Designing a minibinder against superoxide dismutase

A tyrosine stands out from the first helix of the target, superoxide dismutase, offering both an aromatic face and a hydrogen-bonding hydroxyl. Isoleucines and alanines surround it, and the site continues across loops to further aromatic residues. The structures and binding effects described here are a model's presumably reasonable guesses, and none has been measured.

Target sequence: MNDSIKKYISIAEAASSVKKIPIPYSVSSLSPTFSKDLVELHYGTLYSNYISSVNKDPSNKFSFAGAYLHGIYFSQFTDSQKRYSPSGILLKDIKSKFTSFSKFKNEVISACMDVHGSGWIYVSNTLVIKEIPNHEVRDDIFLLIDCWEHAYMLDYKADKKSYYENIWNIFNWEYLEGMYSQ

Starting binder: MSDDDLEELLEAFTNMFLRVVKQLAKLFKKKGINGAKAQFFLYPFRSAFISFLEFILELDDKKKKKK

In silico complex, binder last:
């Protein structure tokens, strides 16, 4: 009976394990915003470590939230940039709340600069700018920026402002418009 | 309940769990749900089911130690 129960645990774990979210771009193709080395470390190693930790201990809320947030974070980028701003309903709503896309972008960057310690800034699907300390799950994320030092230190050192400015050059706005409408 | 009856029940529950996970994954894909978010929604089912199986394993271990 014990071996049979362990068999069914293994089957359930394999079928429902948390998996790394695949990216449609190469680790080298987000240059110059992110170097190949930074993407290999952040997506390749650190994200994979969160995945491994949560699959080893499903009660580890920190690792679960880390895996969740990093999956969202890397899904937002493109190496085939078609445009650098939102359109449609998202742009209309941004203008209504923030006056312009430029002002919206600057408020998000300002929020990122104000983060003390390890955390994230996100914009909700009601266009509210919020902070996540460390790693925590949120169900209303439209746009997410990693403010942990591991997200920028290799490429930007202490110049986190340049990171927060440059990340806007690689956002996939077609994808983000979809996230907003969810 | 015999060991054979318990095995049959565990197999049935595991097959039902696998079917539910598969059908929910199909629904989320059809609805265009982000993969990371989809895993978040499925996590409570995974956690509850594995916790149930681990509890059964714990009971079986206690039963053997008493003999």
């Amino acid at each position: 009976m014990n071996d049979s129960i362990k068999k069914y645990i293994s089957i359930a774990e394999a079928a429902s394990s948390v998996k790394k979210i695949p990216i449609p771009y190469s680790v080298s193709s987000l240059s110059p915003t992110f170097s190949k080395d930074l993407v290999e470390l952040h997506y390749g190693t650190l994200y994979s470590n969160y995945i491994s930790s949560v699959n080893k201990d499903p009660s580890n809320k920190f690792s679960f939230a880390g895996a969740y947030l990093h999956g969202i974070y890397f899904s937002q980028f493109t190496d085939s940039q078609k445009r650098y701003s939102p359109s449609g309903i998202l742009l209309k709503d941004i203008k209504s709340k923030f006056t312009s896309f430029s002002k919206f972008k600057n408020e998000v960057i300002s929020a990122c600069m104000d983060v003390h310690g390890s955390g994230w800034i996100y914009v909700s699907n009601t266009l509210v700018i919020k902070e996540i300390p460390n790693h925590e799950v949120r169900d209303d994320i439209f746009l997410l920026i990693d403010c942990w030092e591991h997200a920028y230190m290799l490429d930007y050192k202490a110049d986190k402002k340049s990171y927060y400015e440059n990340i806007w050059n690689i956002f996939n706005w077609e994808y983000l418009e979809g996230m907003y409408s969810q | 309940m015999s060991d054979d009856d318990l095995e049959e029940l565990l197999e049935a529950f595991t097959n039902m769990f696998l079917r539910v996970v598969k059908q929910l994954a199909k629904l989320f894909k059809k609805k265009g749900i982000n993969g990371a978010k989809a895993q978040f929604f499925l996590y409570p089912f995974r956690s509850a089911f594995i916790s149930f199986l681990e509890f059964i394993l714990e009971l079986d271990d206690k039963k053997k130690k008493k003999k």

The binder has two helices. The first lies against target Tyr8, while the second stretches from target Phe64 and Tyr68 back to Ile5. Each variant is made from, and compared with, the current lead, meaning the best design so far.

1. Is the E7D and P44R variant predicted to be a stronger binder than the starting design? Result: Yes, much stronger. Binder Asp7, though shorter than glutamate, keeps the hydrogen bonds to target Ser4 and Tyr8. Binder position 44 has no consistent target contact before or after, but removing a proline may steady the second helix. Binder Lys37 takes over from the Gly32 backbone in hydrogen bonding to target Gln182. Neither substitution can be credited alone, and both are carried forward.

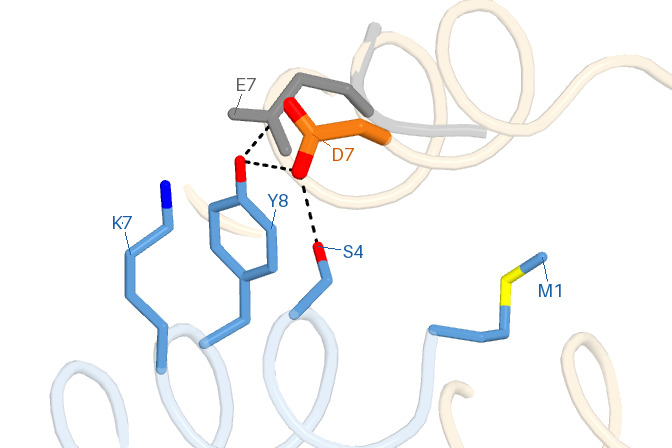
E7D is shown with the old side chain in gray, the new one in orange and target Met1, Ser4, Lys7 and Tyr8 in blue. Dashes in these pictures mark polar contacts in a single prediction; the description keeps to bonds found in a majority of the models.

2. Is predicted binding lower or higher after A36E and E54Y? Result: Neither; essentially the same. Binder Glu36 adds target Ile21 and Gly71 to alanine's contacts with Tyr68 and Ile72. Binder Tyr54 rests against target Ile5 and Ile9, which glutamate only grazed. Losing the hydrogen bond from binder Asn34 to target Tyr175 may offset these gains. The current lead stays.

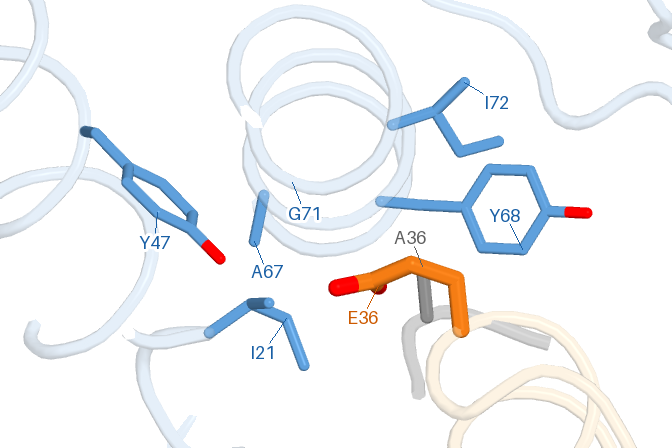
A36E is shown with target Ile21, Tyr68, Gly71 and Ile72.

3. Would the L10P and L42R variant be expected to outcompete the current lead for the target? Result: No, plausibly it would lose badly. Binder Pro10 still meets target Ile5 and Tyr8, but binder Asp7 loses its hold on that tyrosine. Proline lacks a backbone amide hydrogen and may distort the first helix. Binder position 42 only brushes target Ser16 either way. Both substitutions are dropped.

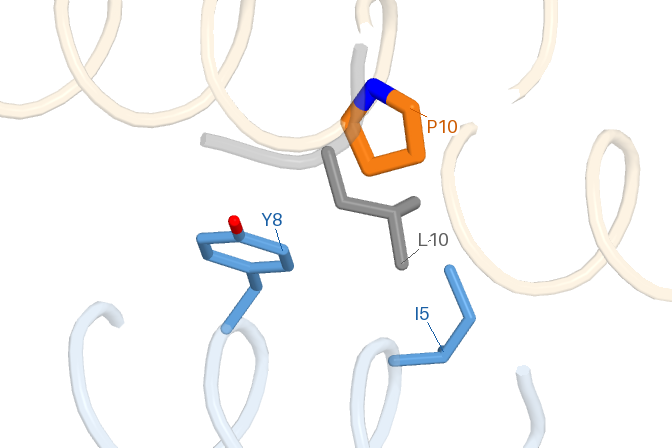
L10P is shown with target Ile5 and Tyr8.

4. What is the call on F17E and Y43I: keep, cut, or indifferent? Result: Cut; predicted binding worsens greatly. In the current lead, binder Phe17 covers target Ala12, while binder Tyr43 lies against target Val54, Pro58 and Phe64 and hydrogen bonds to the Pro58 backbone. The variant cannot be placed reliably, so its contacts are unknown. Removing both rings probably costs nonpolar packing on each helix.

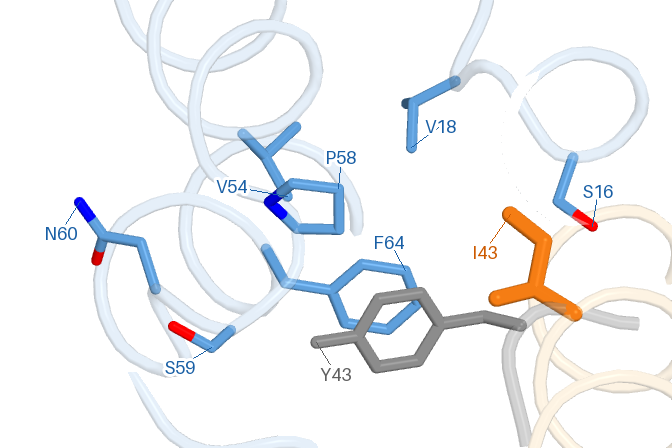
Y43I is shown with target Val18, Val54, Pro58 and Phe64.

5. Do D3S and F49L help or harm predicted binding? Result: They harm it severely. Binder Asp3 contacts target Met1 and binder Phe49 covers target Ala12, whereas the smaller replacements hardly reach either. Binder Asp7 also loses target Tyr8. New contacts from binder Leu18 and Ile50 to target Ala12 apparently do not compensate, and the current lead stands.

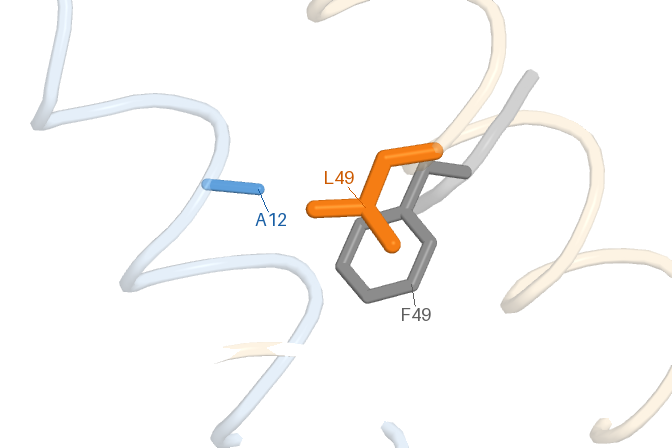
F49L is shown with target Ala12.

6. Is the L18F and L53F variant predicted to be a stronger binder than the current lead? Result: No, far weaker. Binder Leu18 normally meets target Ile11, and binder Leu53 meets target Ile5. Rigid rings may fit poorly against these branched side chains, but the variant has no trustworthy modelled arrangement to confirm this. Neither substitution is kept.

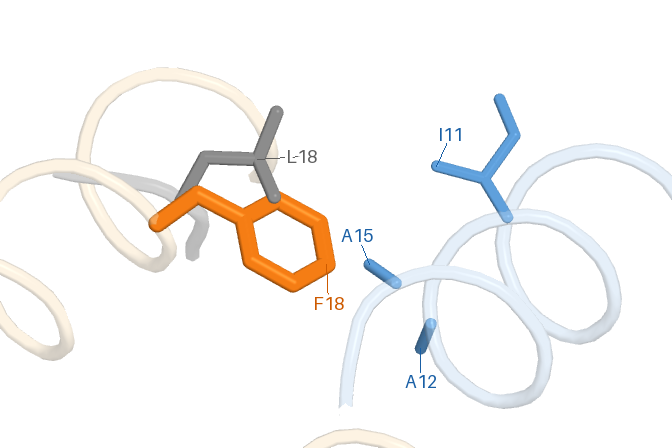
L18F is shown with target Ile11, Ala12 and Ala15.

7. Is predicted binding lower or higher after L18S and G32V? Result: Much lower. Serine removes the nonpolar side chain that binder Leu18 sets against target Ile11. Binder Gly32 has no lasting target contact, though valine could restrict its loop. With the variant's placement uncertain, both explanations are tentative. The current lead remains.

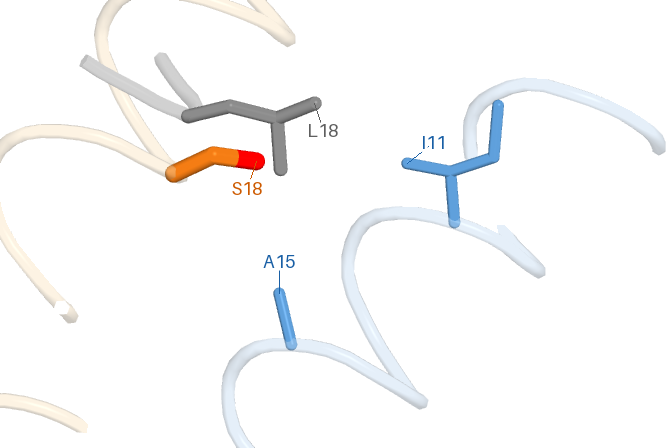
L18S is shown with target Ile11 and Ala15.

8. Would the F40Y and Y43F variant be expected to outcompete the current lead? Result: Plausibly not; they look evenly matched. Binder Tyr40 keeps phenylalanine's contacts with target Phe64, Tyr68 and Val137. Binder Phe43 stays against target Pro58 and Phe64 but gives up Val54 and the hydrogen bond to the Pro58 backbone. This suggests that the ring matters more than the hydroxyl there. The variant is not adopted.

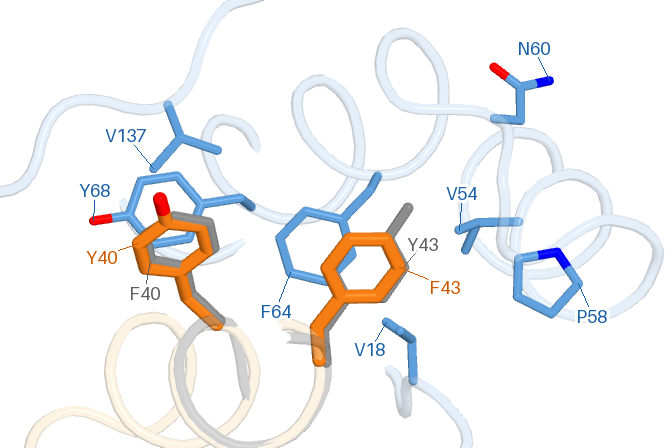
Y43F and F40Y are shown with target Val54, Pro58, Phe64, Tyr68 and Val137.

9. What is the call on L18D and I50T: keep, cut, or indifferent? Result: Cut; predicted binding worsens sharply. Binder Asp18 contacts target Ala15 instead of leucine's partner, Ile11, while binder Thr50 retains the contact with target Ile9. Both substitutions put polar groups against nonpolar surface, where they probably shed water without gaining hydrogen bonds in return.

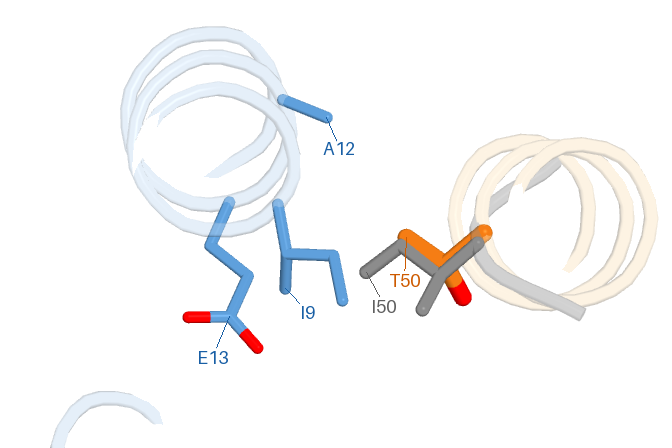
I50T is shown with target Ile9, Ala12 and Glu13.

10. Do L6A and L10G help or harm predicted binding? Result: They harm it greatly. Binder Ala6 loses leucine's contact with target Met1. Binder Gly10 only skims target Tyr8, where leucine covered both Ile5 and Tyr8, and glycine may also loosen the helix. A salt bridge appears between binder Asp7 and target Lys7, but binder Lys37 loses its hydrogen bond to target Gln182. Both leucines stay.

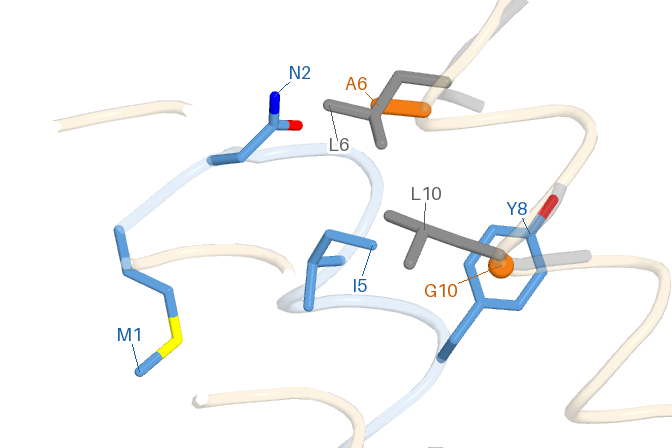
L10G and L6A are shown with target Met1, Asn2, Ile5 and Tyr8.

11. Is the Q39W and E54W variant predicted to be a stronger binder than the current lead? Result: No, weaker. Binder Trp39 keeps glutamine's hydrogen bond to the target Lys19 backbone and reaches Phe64, Ala67 and Tyr68, while binder Ala36 loses that tyrosine. Binder Trp54 engages target Ile5 and Ile9 more fully than glutamate does. The contacts, mostly gains, do not readily explain the decline. The variant is set aside.

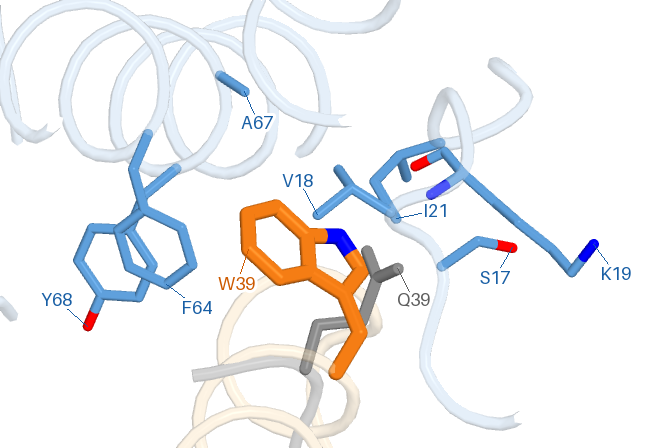
Q39W is shown with target Val18, Lys19, Phe64, Ala67 and Tyr68.

12. Is predicted binding lower or higher after I50L and E54K? Result: Lower. Binder Leu50 meets target Ile9 as isoleucine does, and binder Lys54 loses only glutamate's marginal contact with target Ile5 and Ile9. These small differences leave the outcome unexplained, although side-chain shape or the reversed charge could contribute. The current lead is unchanged.

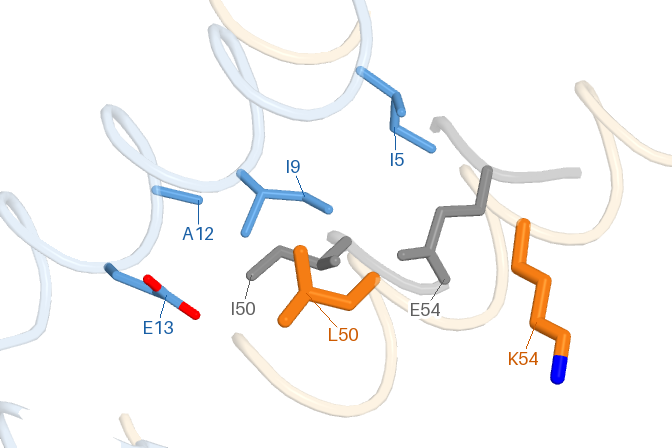
I50L and E54K are shown with target Ile5, Ile9, Ala12 and Glu13.

13. Would the E11D and L42M variant be expected to outcompete the current lead? Result: Plausibly not; they look evenly matched. Binder Asp11 preserves glutamate's charge and its contact with target Tyr8. Binder Met42 gives up only a glancing contact with target Ser16. These conservative substitutions seem tolerated, but neither is carried forward.

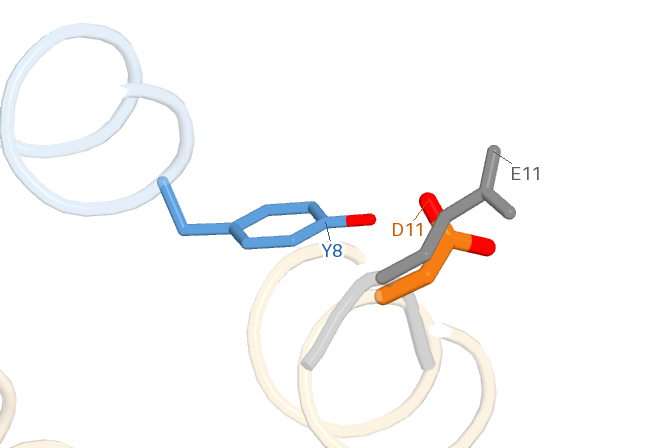
E11D is shown with target Tyr8.

14. What is the call on D3V and F49I: keep, cut, or indifferent? Result: Cut; predicted binding worsens greatly. Binder Val3 retains little of aspartate's contact with target Met1, and binder Ile49 no longer holds target Ala12, although binder Leu53 gains target Ile9. As in variant 5, a large ring may be needed to reach the small alanine. Binder Asp3 changes in both variants, however, so its loss could also be responsible.

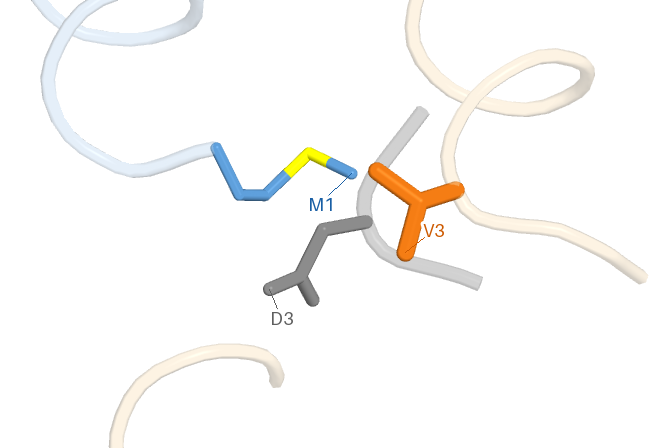
D3V is shown with target Met1.

15. Do G35P and F40L help or harm predicted binding? Result: They help. Binder Pro35 settles against target Ile21, which glycine scarcely reached, and sits at the start of the second helix, where proline is generally well tolerated. Binder Leu40 keeps the ring's contacts with target Phe64, Tyr68 and Val137. Binder Arg44 now forms a salt bridge with target Asp139, perhaps because its smaller neighbor makes room. Both substitutions enter the current lead, their separate contributions unknown.

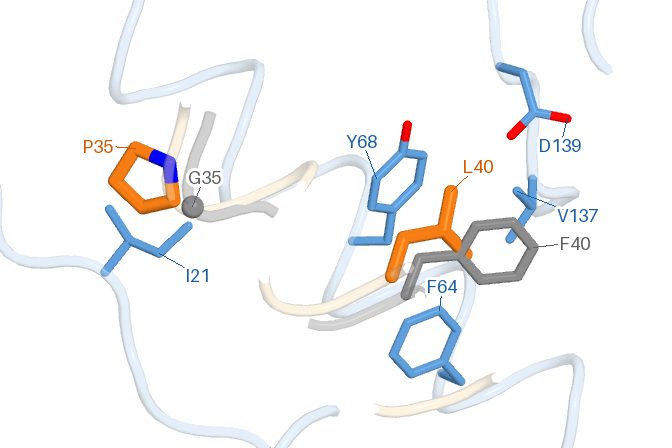
F40L and G35P are shown with target Ile21, Phe64, Tyr68, Val137 and Asp139.

16. Is the R46H and L53W variant predicted to be a stronger binder than the current lead? Result: No, weaker. Binder His46 still contacts target Ala12, Glu13 and Ser16 but lacks arginine's hydrogen bond to the Ser16 backbone. Binder Trp53 meets target Ile9 instead of leucine's partner, Ile5. Either histidine's shorter reach or tryptophan's bulk could be the cause. Both are dropped.

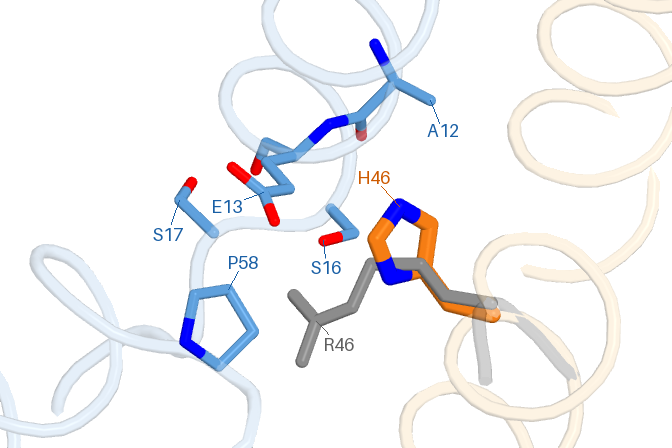
R46H is shown with target Ala12, Glu13 and Ser16.

17. Is predicted binding lower or higher after L10Q and L18W? Result: Lower. Binder Gln10 keeps target Tyr8 and hydrogen bonds to Ser4, but loses leucine's contact with Ile5. Binder Trp18 extends from target Ile11 to Ala15, and binder Arg46 moves its hydrogen bond from the target's Ser16 backbone to that of Pro58. The additions may not repay the lost nonpolar fit. The current lead stays.

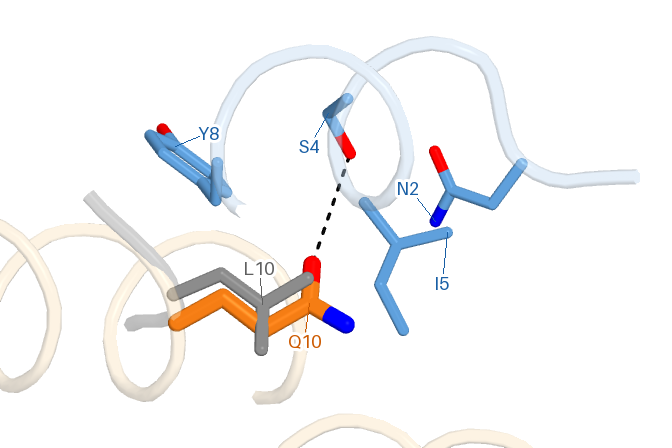
L10Q is shown with target Asn2, Ser4, Ile5 and Tyr8.

The best design overall is variant 15, which carries E7D, G35P, F40L and P44R and is predicted to bind far better than the starting design.

Final binder: MSDDDLDELLEAFTNMFLRVVKQLAKLFKKKGINPAKAQLFLYRFRSAFISFLEFILELDDKKKKKK

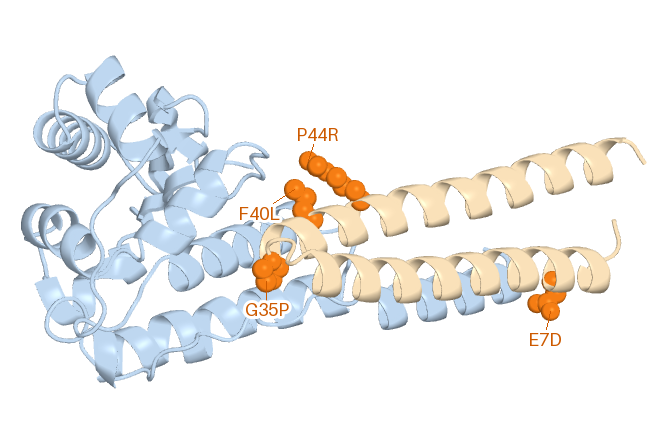
The final complex is shown with the target in pale blue, the binder in pale orange and the substituted side chains as orange spheres.

Along the target's first helix, the predictions favor well-fitted nonpolar side chains: binder Leu10 against target Ile5 and Tyr8, binder Leu18 against target Ile11, binder Phe17 and Phe49 over target Ala12, and binder Ile50 and Leu53 against target Ile9 and Ile5, respectively. Binder Asp7 adds hydrogen bonds to target Ser4 and Tyr8, and binder Arg46 reaches the target's Ser16 backbone.

Across the rest of the site, they favor an aromatic ring at binder position 43, beside target Pro58 and Phe64, and a hydrophobic residue at binder position 40, where leucine suffices. The best combination also places binder Pro35 against target Ile21 and binder Arg44 opposite target Asp139.

Because substitutions come in pairs, warnings about single binder positions are inferences. The predictions disfavor proline, glycine or glutamine at 10, polar or aromatic residues at 18, and even threonine or leucine at 50. They also disfavor removing the rings at 17, 43 and 49, replacing Asp3, or adding rings at 39 and 53. Extra contact alone does not reliably improve predicted binding.